Redesigning a nanobody against archaeal CutA

The target was the divalent-cation tolerance protein CutA, from Archaea: MKPLLIYITASTKQEAEQISEILIKKKLASCVNILPEIQSHYIWNGKLQKEKEVLMLVKTFDAKYKQVESTIKKIHSYETPCIVAIPIIKGNEAYLRWSKQCM

The starting nanobody, numbered sequentially along the chain like the target, was: QVQLQESGGGLVQAGESLRLSCAASGGTSRIRFMGWFRQAPGKEREFVASIIVKIGSTYAMDFVKGRFTISRDNSKNTLYLQMNSLKPEDTAVYYCAARVRPEGNPVHGAKQYWGQGTQVTVSS

Structure prediction before any mutation:
Amino acid sequence: MKPLLIYITASTKQEAEQISEILIKKKLASCVNILPEIQSHYIWNGKLQKEKEVLMLVKTFDAKYKQVESTIKKIHSYETPCIVAIPIIKGNEAYLRWSKQCM
Amino acid sequence: QVQLQESGGGLVQAGESLRLSCAASGGTSRIRFMGWFRQAPGKEREFVASIIVKIGSTYAMDFVKGRFTISRDNSKNTLYLQMNSLKPEDTAVYYCAARVRPEGNPVHGAKQYWGQGTQVTVSS
Repeated sequence: MKPLLIYITASTKQEAEQISEILIKKKLASCVNILPEIQSHYIWNGKLQKEKEVLMLVKTFDAKYKQVESTIKKIHSYETPCIVAIPIIKGNEAYLRWSKQCM
Repeated sequence: QVQLQESGGGLVQAGESLRLSCAASGGTSRIRFMGWFRQAPGKEREFVASIIVKIGSTYAMDFVKGRFTISRDNSKNTLYLQMNSLKPEDTAVYYCAARVRPEGNPVHGAKQYWGQGTQVTVSS
């Protein structure tokens, strides 16, 4: 199994905390880091938007990705949430072993 | 636009119970989360509890866990907060909130709508 870091944005800290609790309890992640405030800049309808959001970093494995994605899509306040996976190409073996054991 | 109307607040003695209601109307199919916040005089609005509409999963802050229960009647688009074993420190204006998927922008942002609030006063 290859380790993944899944990058997810959410609308509020409370939403991110609730989603995180579900992922952990379903053993779909070993750890979720929540950065409670980020600023997202993007163009919508030709205009620059600046929104406050929350960033979630989900530590998991490639075998769990589809379940993580489907779970997030069911519960997220956004219709099309940002859910993107970043491969962890190297890591502390002991940490990754612990992470795998949580799942 | 989503509209939220709270009811059920009032004056009660410590140890008693209240049940708050929040009726939602207008665009309710776009609601993803509903929740309760409260604001005591001179303090910032604080989160109390929430429910994920699609799956019914609930979440509550530790300071109310075991005493407050959030629930929702999907058929009536009504959110409830059952408040048991009330304490004077629970005295606040309680606000219903809904986070909705905005029309047209499916990727970023949710809109948060608020009710007008209902006063809960707990005397010793």

Nothing here was measured in the laboratory; all structures and effects on binding are computational predictions.

We began with F33Y, in the nanobody's CDR1. The original phenylalanine had no contacts we could assign, because the starting design had no reliable placement on the target. The change came out far ahead in the prediction and was kept. Y33 lay against the target's E15, Q18 and I75 and made a hydrogen bond to the backbone of I75. Tyrosine differs from phenylalanine only by a hydroxyl, so that group probably helped fix the ring in place on the target's helical surface.

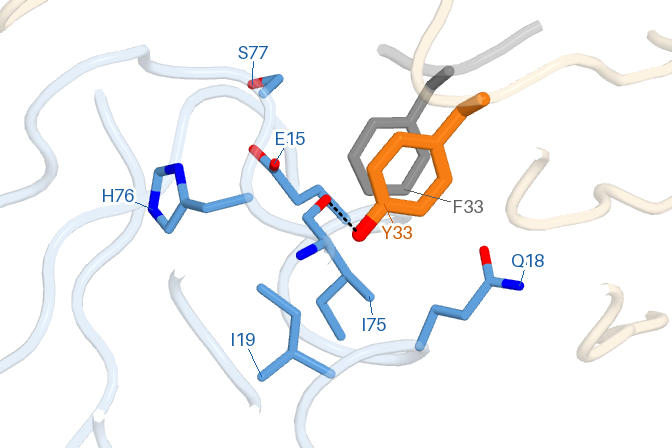
F33Y is shown with target residues E15, Q18, I75 and their neighbors, with the old side chain gray, the new one orange and the target's residues blue. Dashes in these pictures mark polar contacts in a single prediction; the discussion ignores those that don't recur across predictions.

The next round tried S57D in CDR2, where the serine's backbone was hydrogen-bonded to the target's Q18. The calculation rated the two designs about even, so serine stayed. The aspartate retained the backbone bond, added another hydrogen bond to Q18 and rested against the target's I22. Meanwhile the binder's K54 and I55 reached target K74, and Y33 traded Q18 for S77. Additional contacts did not automatically make a better design.

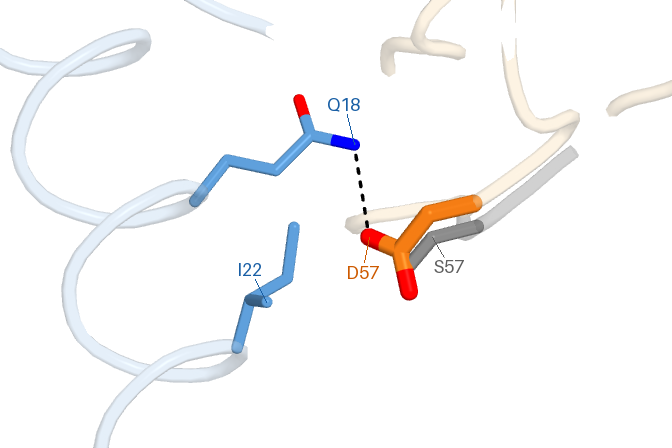
S57D is shown beside the target's Q18 and I22.

We then moved to CDR3 with V107P, replacing a valine that leaned on the target's T80. This was predicted to be severely damaging and was dropped. The proline lay against target W44 instead, while the binder's N105 lost its hold on Y42 and W44, and R99 left S77. New links from R32 to target E79 and from R99 to T12 did not compensate. Proline restricts the backbone, and in this particular design it may have unsettled the surrounding loop.

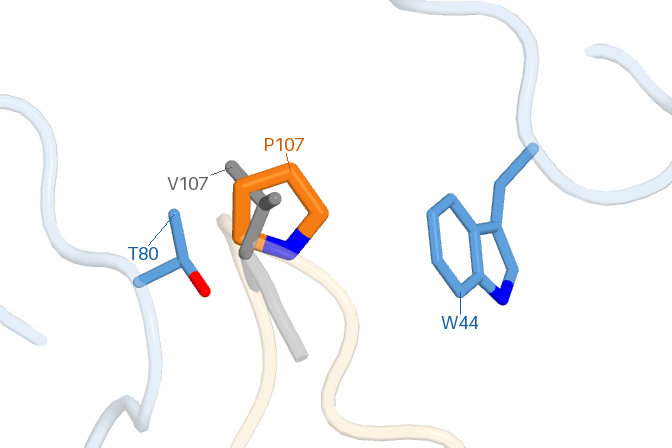
V107P is shown with the target's W44 and T80.

R99L, also in CDR3, removed an arginine that hydrogen-bonded to the target's S11 and touched T12 and S77. The calculation favored it, and the best design so far now carried F33Y and R99L. Leucine gave up the hydrogen bond but sat against T12, E15 and S77. Elsewhere, the binder's F37 met target Q14, I55 met K74 and Y59 met E21. A compact nonpolar side chain plausibly fitted here more easily than a long charged one, which is costly to strip of water, and let the two surfaces settle together.

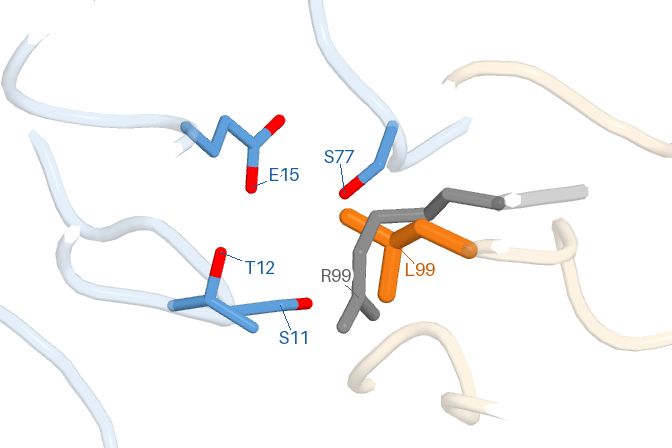
R99L is shown among the target's S11, T12, E15 and S77.

The following round paired Y33L with Y59F. Y33 had been touching the target's E15 and Q18 and bonding to the I75 backbone, while Y59, in CDR2, lay along E17, Q18 and E21 with a hydrogen bond to E17. The pair was far inferior by the score, and both tyrosines stayed. L33 reached only E15, F59 kept Q18 and E21 but lost E17, and the binder's I55 came away from K74. Both changes removed a hydroxyl and a hydrogen bond, a likely cost, but we could not divide the blame between them.

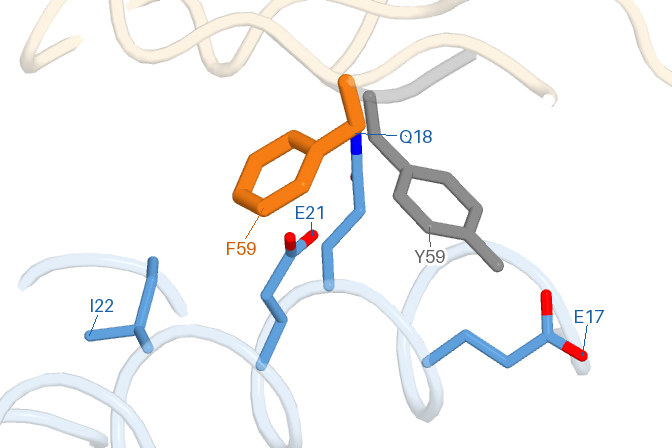
Y59F is shown with the target's E17, Q18, E21 and I22.

Next came P106E. This CDR3 proline rested on the target's W44 and E79, and its backbone was hydrogen-bonded to the backbone at E79 and T80. The change was predicted to be tolerated, without any gain, so proline remained. The glutamate only grazed E79. The contacts do not explain why giving up so much cost so little.

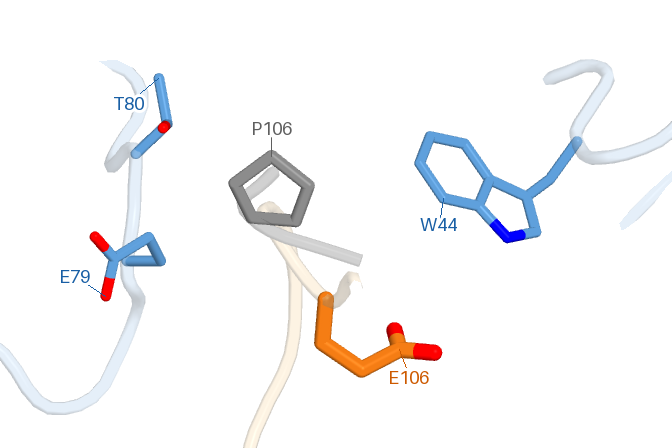
P106E is shown near the target's W44, E79 and T80.

Y33P replaced the tyrosine that lay on the target's E15 and Q18 and bonded to the backbone of I75. It was expected to hurt greatly and was discarded. The nanobody no longer had a dependable placement on CutA. Proline offers neither an aromatic face nor a hydroxyl, and it may also have distorted the backbone at the end of CDR1.

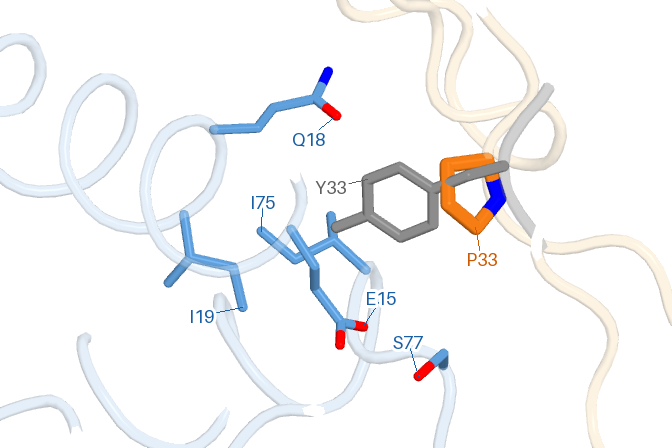
Y33P is shown with target residues including E15, Q18 and I75.

Y33F put the original phenylalanine back in place of that same tyrosine, with its contacts to target E15, Q18 and the I75 backbone. It came out behind in the prediction, and tyrosine stayed. The ring still touched E15 and Q18, but the hydrogen bond was gone, as was a salt bridge from the binder's R101 to target E79. This was a clean test of the hydroxyl, and it supported a real role for that group in the model. Unlike the starting design, this one retained a defined placement, presumably thanks to L99, the only difference between them.

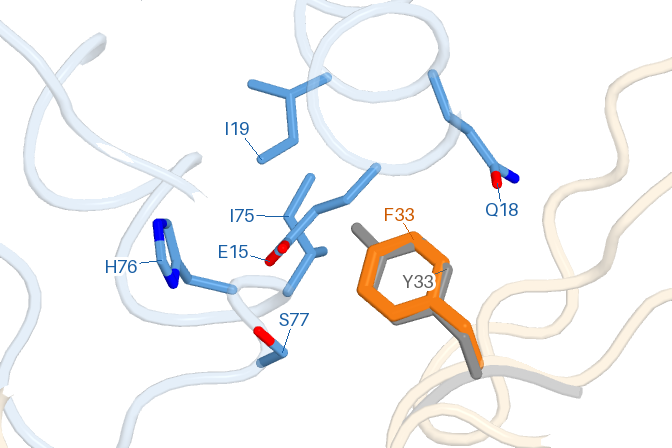
Y33F is shown with the target's E15, Q18, I75 and nearby residues.

With T58S, we shortened a CDR2 threonine that only brushed the target's Q18 and E21. The prediction was essentially unchanged, and the change was not adopted. Serine still brushed Q18, which suggested that the missing methyl group had been contributing little.

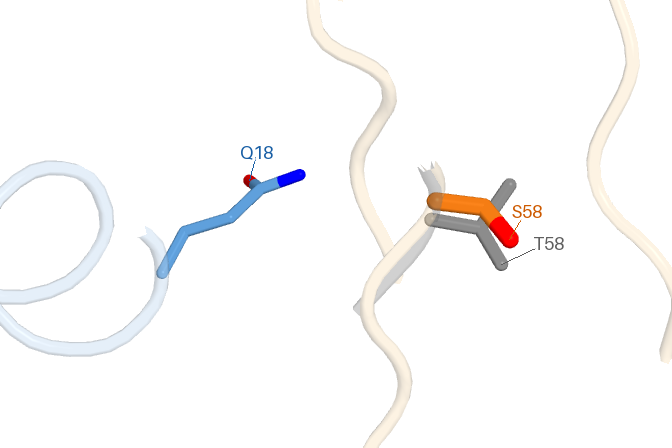
T58S is shown next to the target's Q18.

Y33R and G109F then came together. The tyrosine had its familiar contacts with target E15, Q18 and I75, and the CDR3 glycine made only glancing contact with E51 and Y78. The calculation disfavored the combination, so neither was kept. R33 touched E15 and hydrogen-bonded to Q18 but did not bond to I75, while F109 spread over the target's Y42, E51 and E53. The binder's S50 and I52 both lost Q18, and R32 lost its bond to the H76 backbone. Disruption around the target's helices may have outweighed the new aromatic contacts, though the phenylalanine's own effect remained unknown.

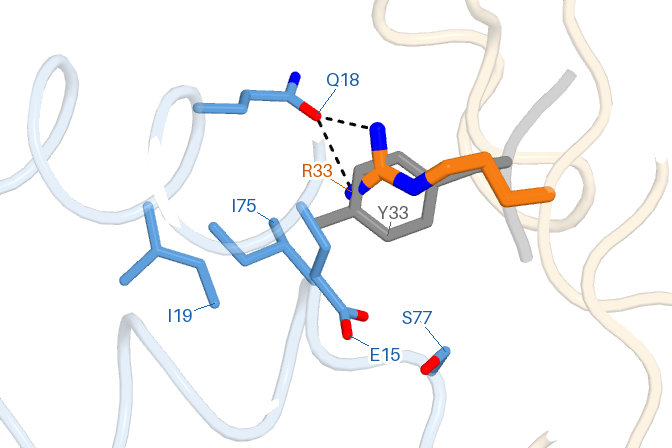
Y33R is shown with target residues including E15, Q18 and I75.

H108P exchanged a CDR3 histidine that lay against the target's Y42. It was expected neither to help nor to hurt, and histidine stayed. The proline made a backbone hydrogen bond to Y42 and touched Y78, and the binder's Y33 picked up S77. In return, P106 let go of target E79 and V107 of T80. The loop seemed to have swapped one set of contacts for another of similar value.

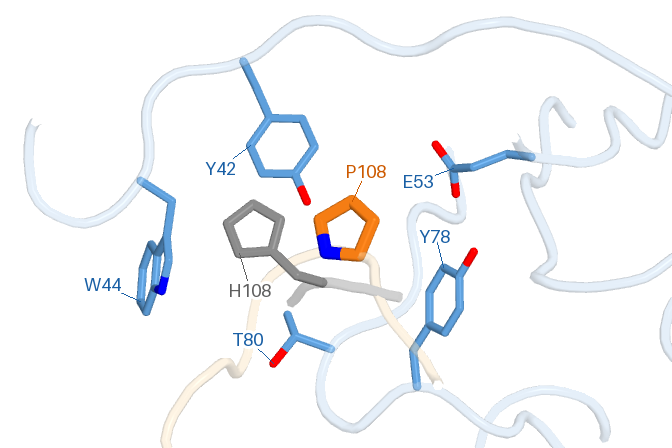
H108P is shown with the target's Y42, Y78 and surrounding residues.

Another round combined S50F and A110P. S50, in CDR2, hydrogen-bonded to the target's Q18, and A110, in CDR3, sat against S77 and Y78. This design fell far behind in the prediction and was set aside. No trustworthy arrangement of the complex emerged. A bulky ring might have crowded Q18, or proline might have bent CDR3 unfavorably, and either could have been enough.

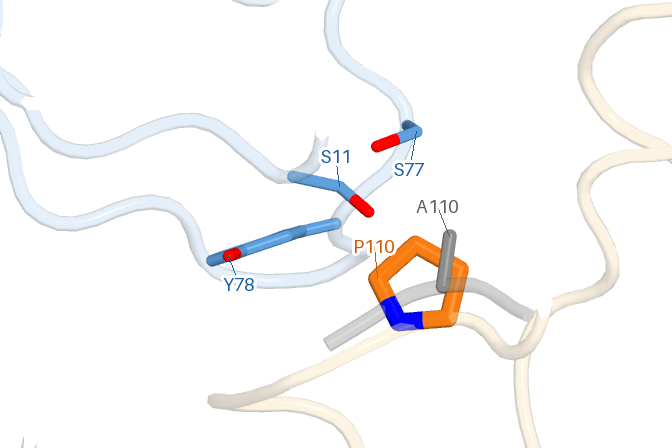
A110P is shown beside the target's S11, S77 and Y78.

N105F followed, at a CDR3 asparagine that touched the target's W44. By the score it was neither superior nor inferior, so asparagine was retained. The phenylalanine lay against both Y42 and W44. Aromatic rings often pair well, but the contacts do not tell us why this pairing brought no benefit.

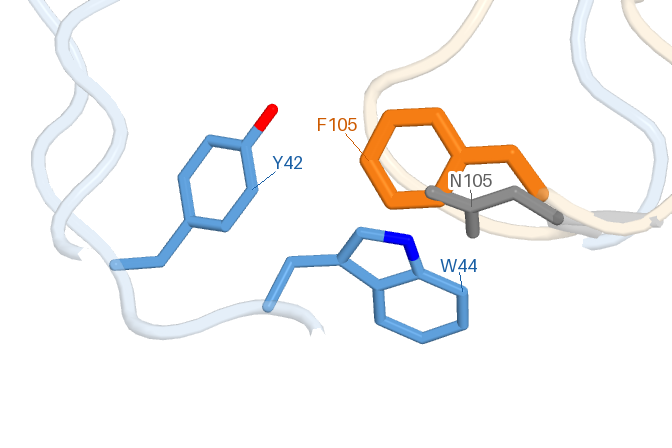
N105F is shown with the target's Y42 and W44.

We also revisited V107P, now with leucine at binder position 99 and the valine again resting on target T80. This time the change was predicted to be tolerated, though it offered no advantage and was not kept. The proline skimmed W44, Y78 and T80. The binder's N105 shifted from W44 to E79, P106 lost E79, H108 reached E53, and G109 made a backbone hydrogen bond to Y78. Only R99L separated this round from the earlier attempt, so a better-seated base may have allowed CDR3 to absorb the rearrangement.

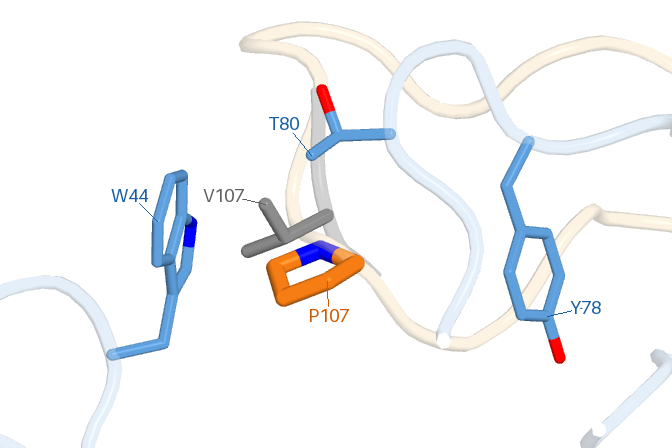
V107P is shown near the target's W44, Y78 and T80.

Y33H and Y59T replaced the two tyrosines, one touching target E15, Q18 and I75, the other E17, Q18 and E21. The pair was strongly disfavored by the calculation and was dropped. H33 preserved the bond to the I75 backbone and the contact with E15 but lost Q18. T59 touched Q18 and hydrogen-bonded to E21 but lost E17. The binder's I55 also left K74, and S57 lost its bond to Q18. Hydrogen bonding alone apparently could not replace the larger rings, although we could not tell which change mattered more.

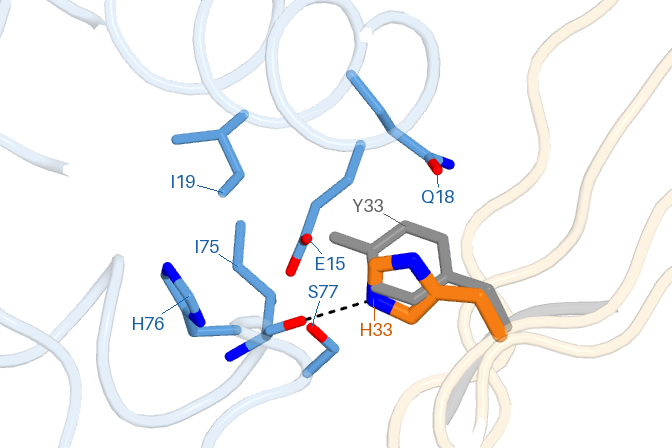
Y33H is shown with the target's E15, Q18, I75 and neighboring residues.

Then S57D was combined with A110S. The binder's S57 had its backbone bond to target Q18, and A110 lay against S77 and Y78. Together the changes were predicted to be advantageous, and both were kept. D57 again added a hydrogen bond to Q18 and a contact with I22. S110 stayed against Y78 and hydrogen-bonded to both the side chain and the backbone of S77, so a small hydroxyl group appeared to suit that polar spot. It is tempting to credit A110S, since S57D alone had been neutral, but that test preceded R99L, and the gain belongs to the pair.

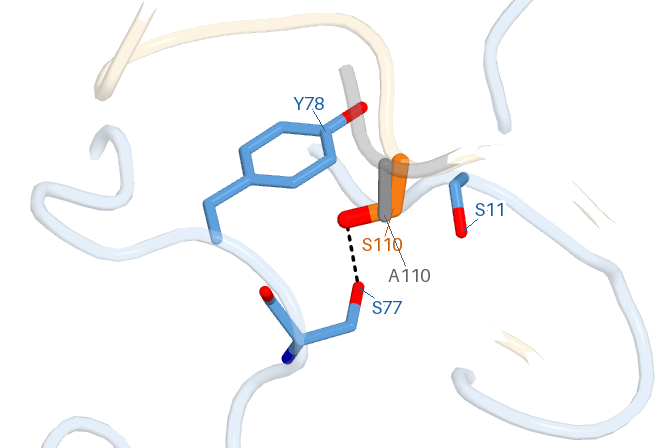
A110S is shown with the target's S11, S77 and Y78.

That round gave the best design overall, carrying F33Y, S57D, R99L and A110S. It had a confidently predicted interface and came out far ahead of the start. Its sequence was: QVQLQESGGGLVQAGESLRLSCAASGGTSRIRYMGWFRQAPGKEREFVASIIVKIGDTYAMDFVKGRFTISRDNSKNTLYLQMNSLKPEDTAVYYCAALVRPEGNPVHGSKQYWGQGTQVTVSS

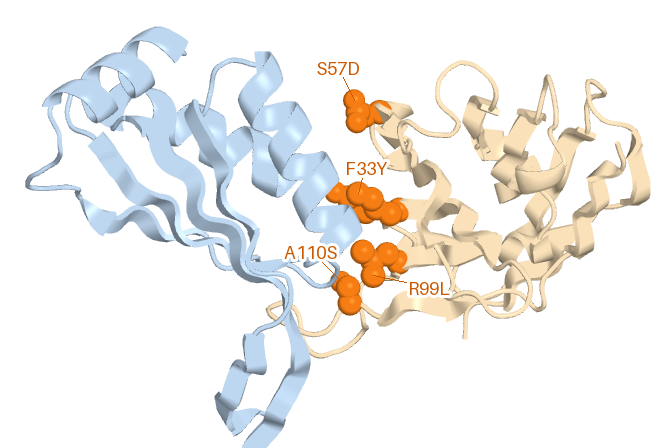
The whole final complex is shown with the target pale blue, the binder pale orange and the side chains that differ from the start as orange spheres.

So what did this target want from a binder? The predictions favored, above all, tyrosine at position 33, with a ring to cover the target's E15 and Q18 and a hydroxyl to reach the I75 backbone. They favored nonpolar leucine over arginine at 99, against target T12, E15 and S77. They also favored the pairing of aspartate at 57, bonded to target Q18, with serine at 110, bonded to S77. Tyrosine at 59 and serine at 50 looked worth preserving along the target helix bearing E17, Q18 and E21, although each was replaced only alongside another change.

Binder position 58 and the CDR3 stretch from 105 to 108 were more forgiving once L99 was present, but none of the changes tried there brought a predicted gain. The calculations argued against replacing Y33, against combining bulk at 50 with proline at 110, and against proline at 107 while arginine remained at 99.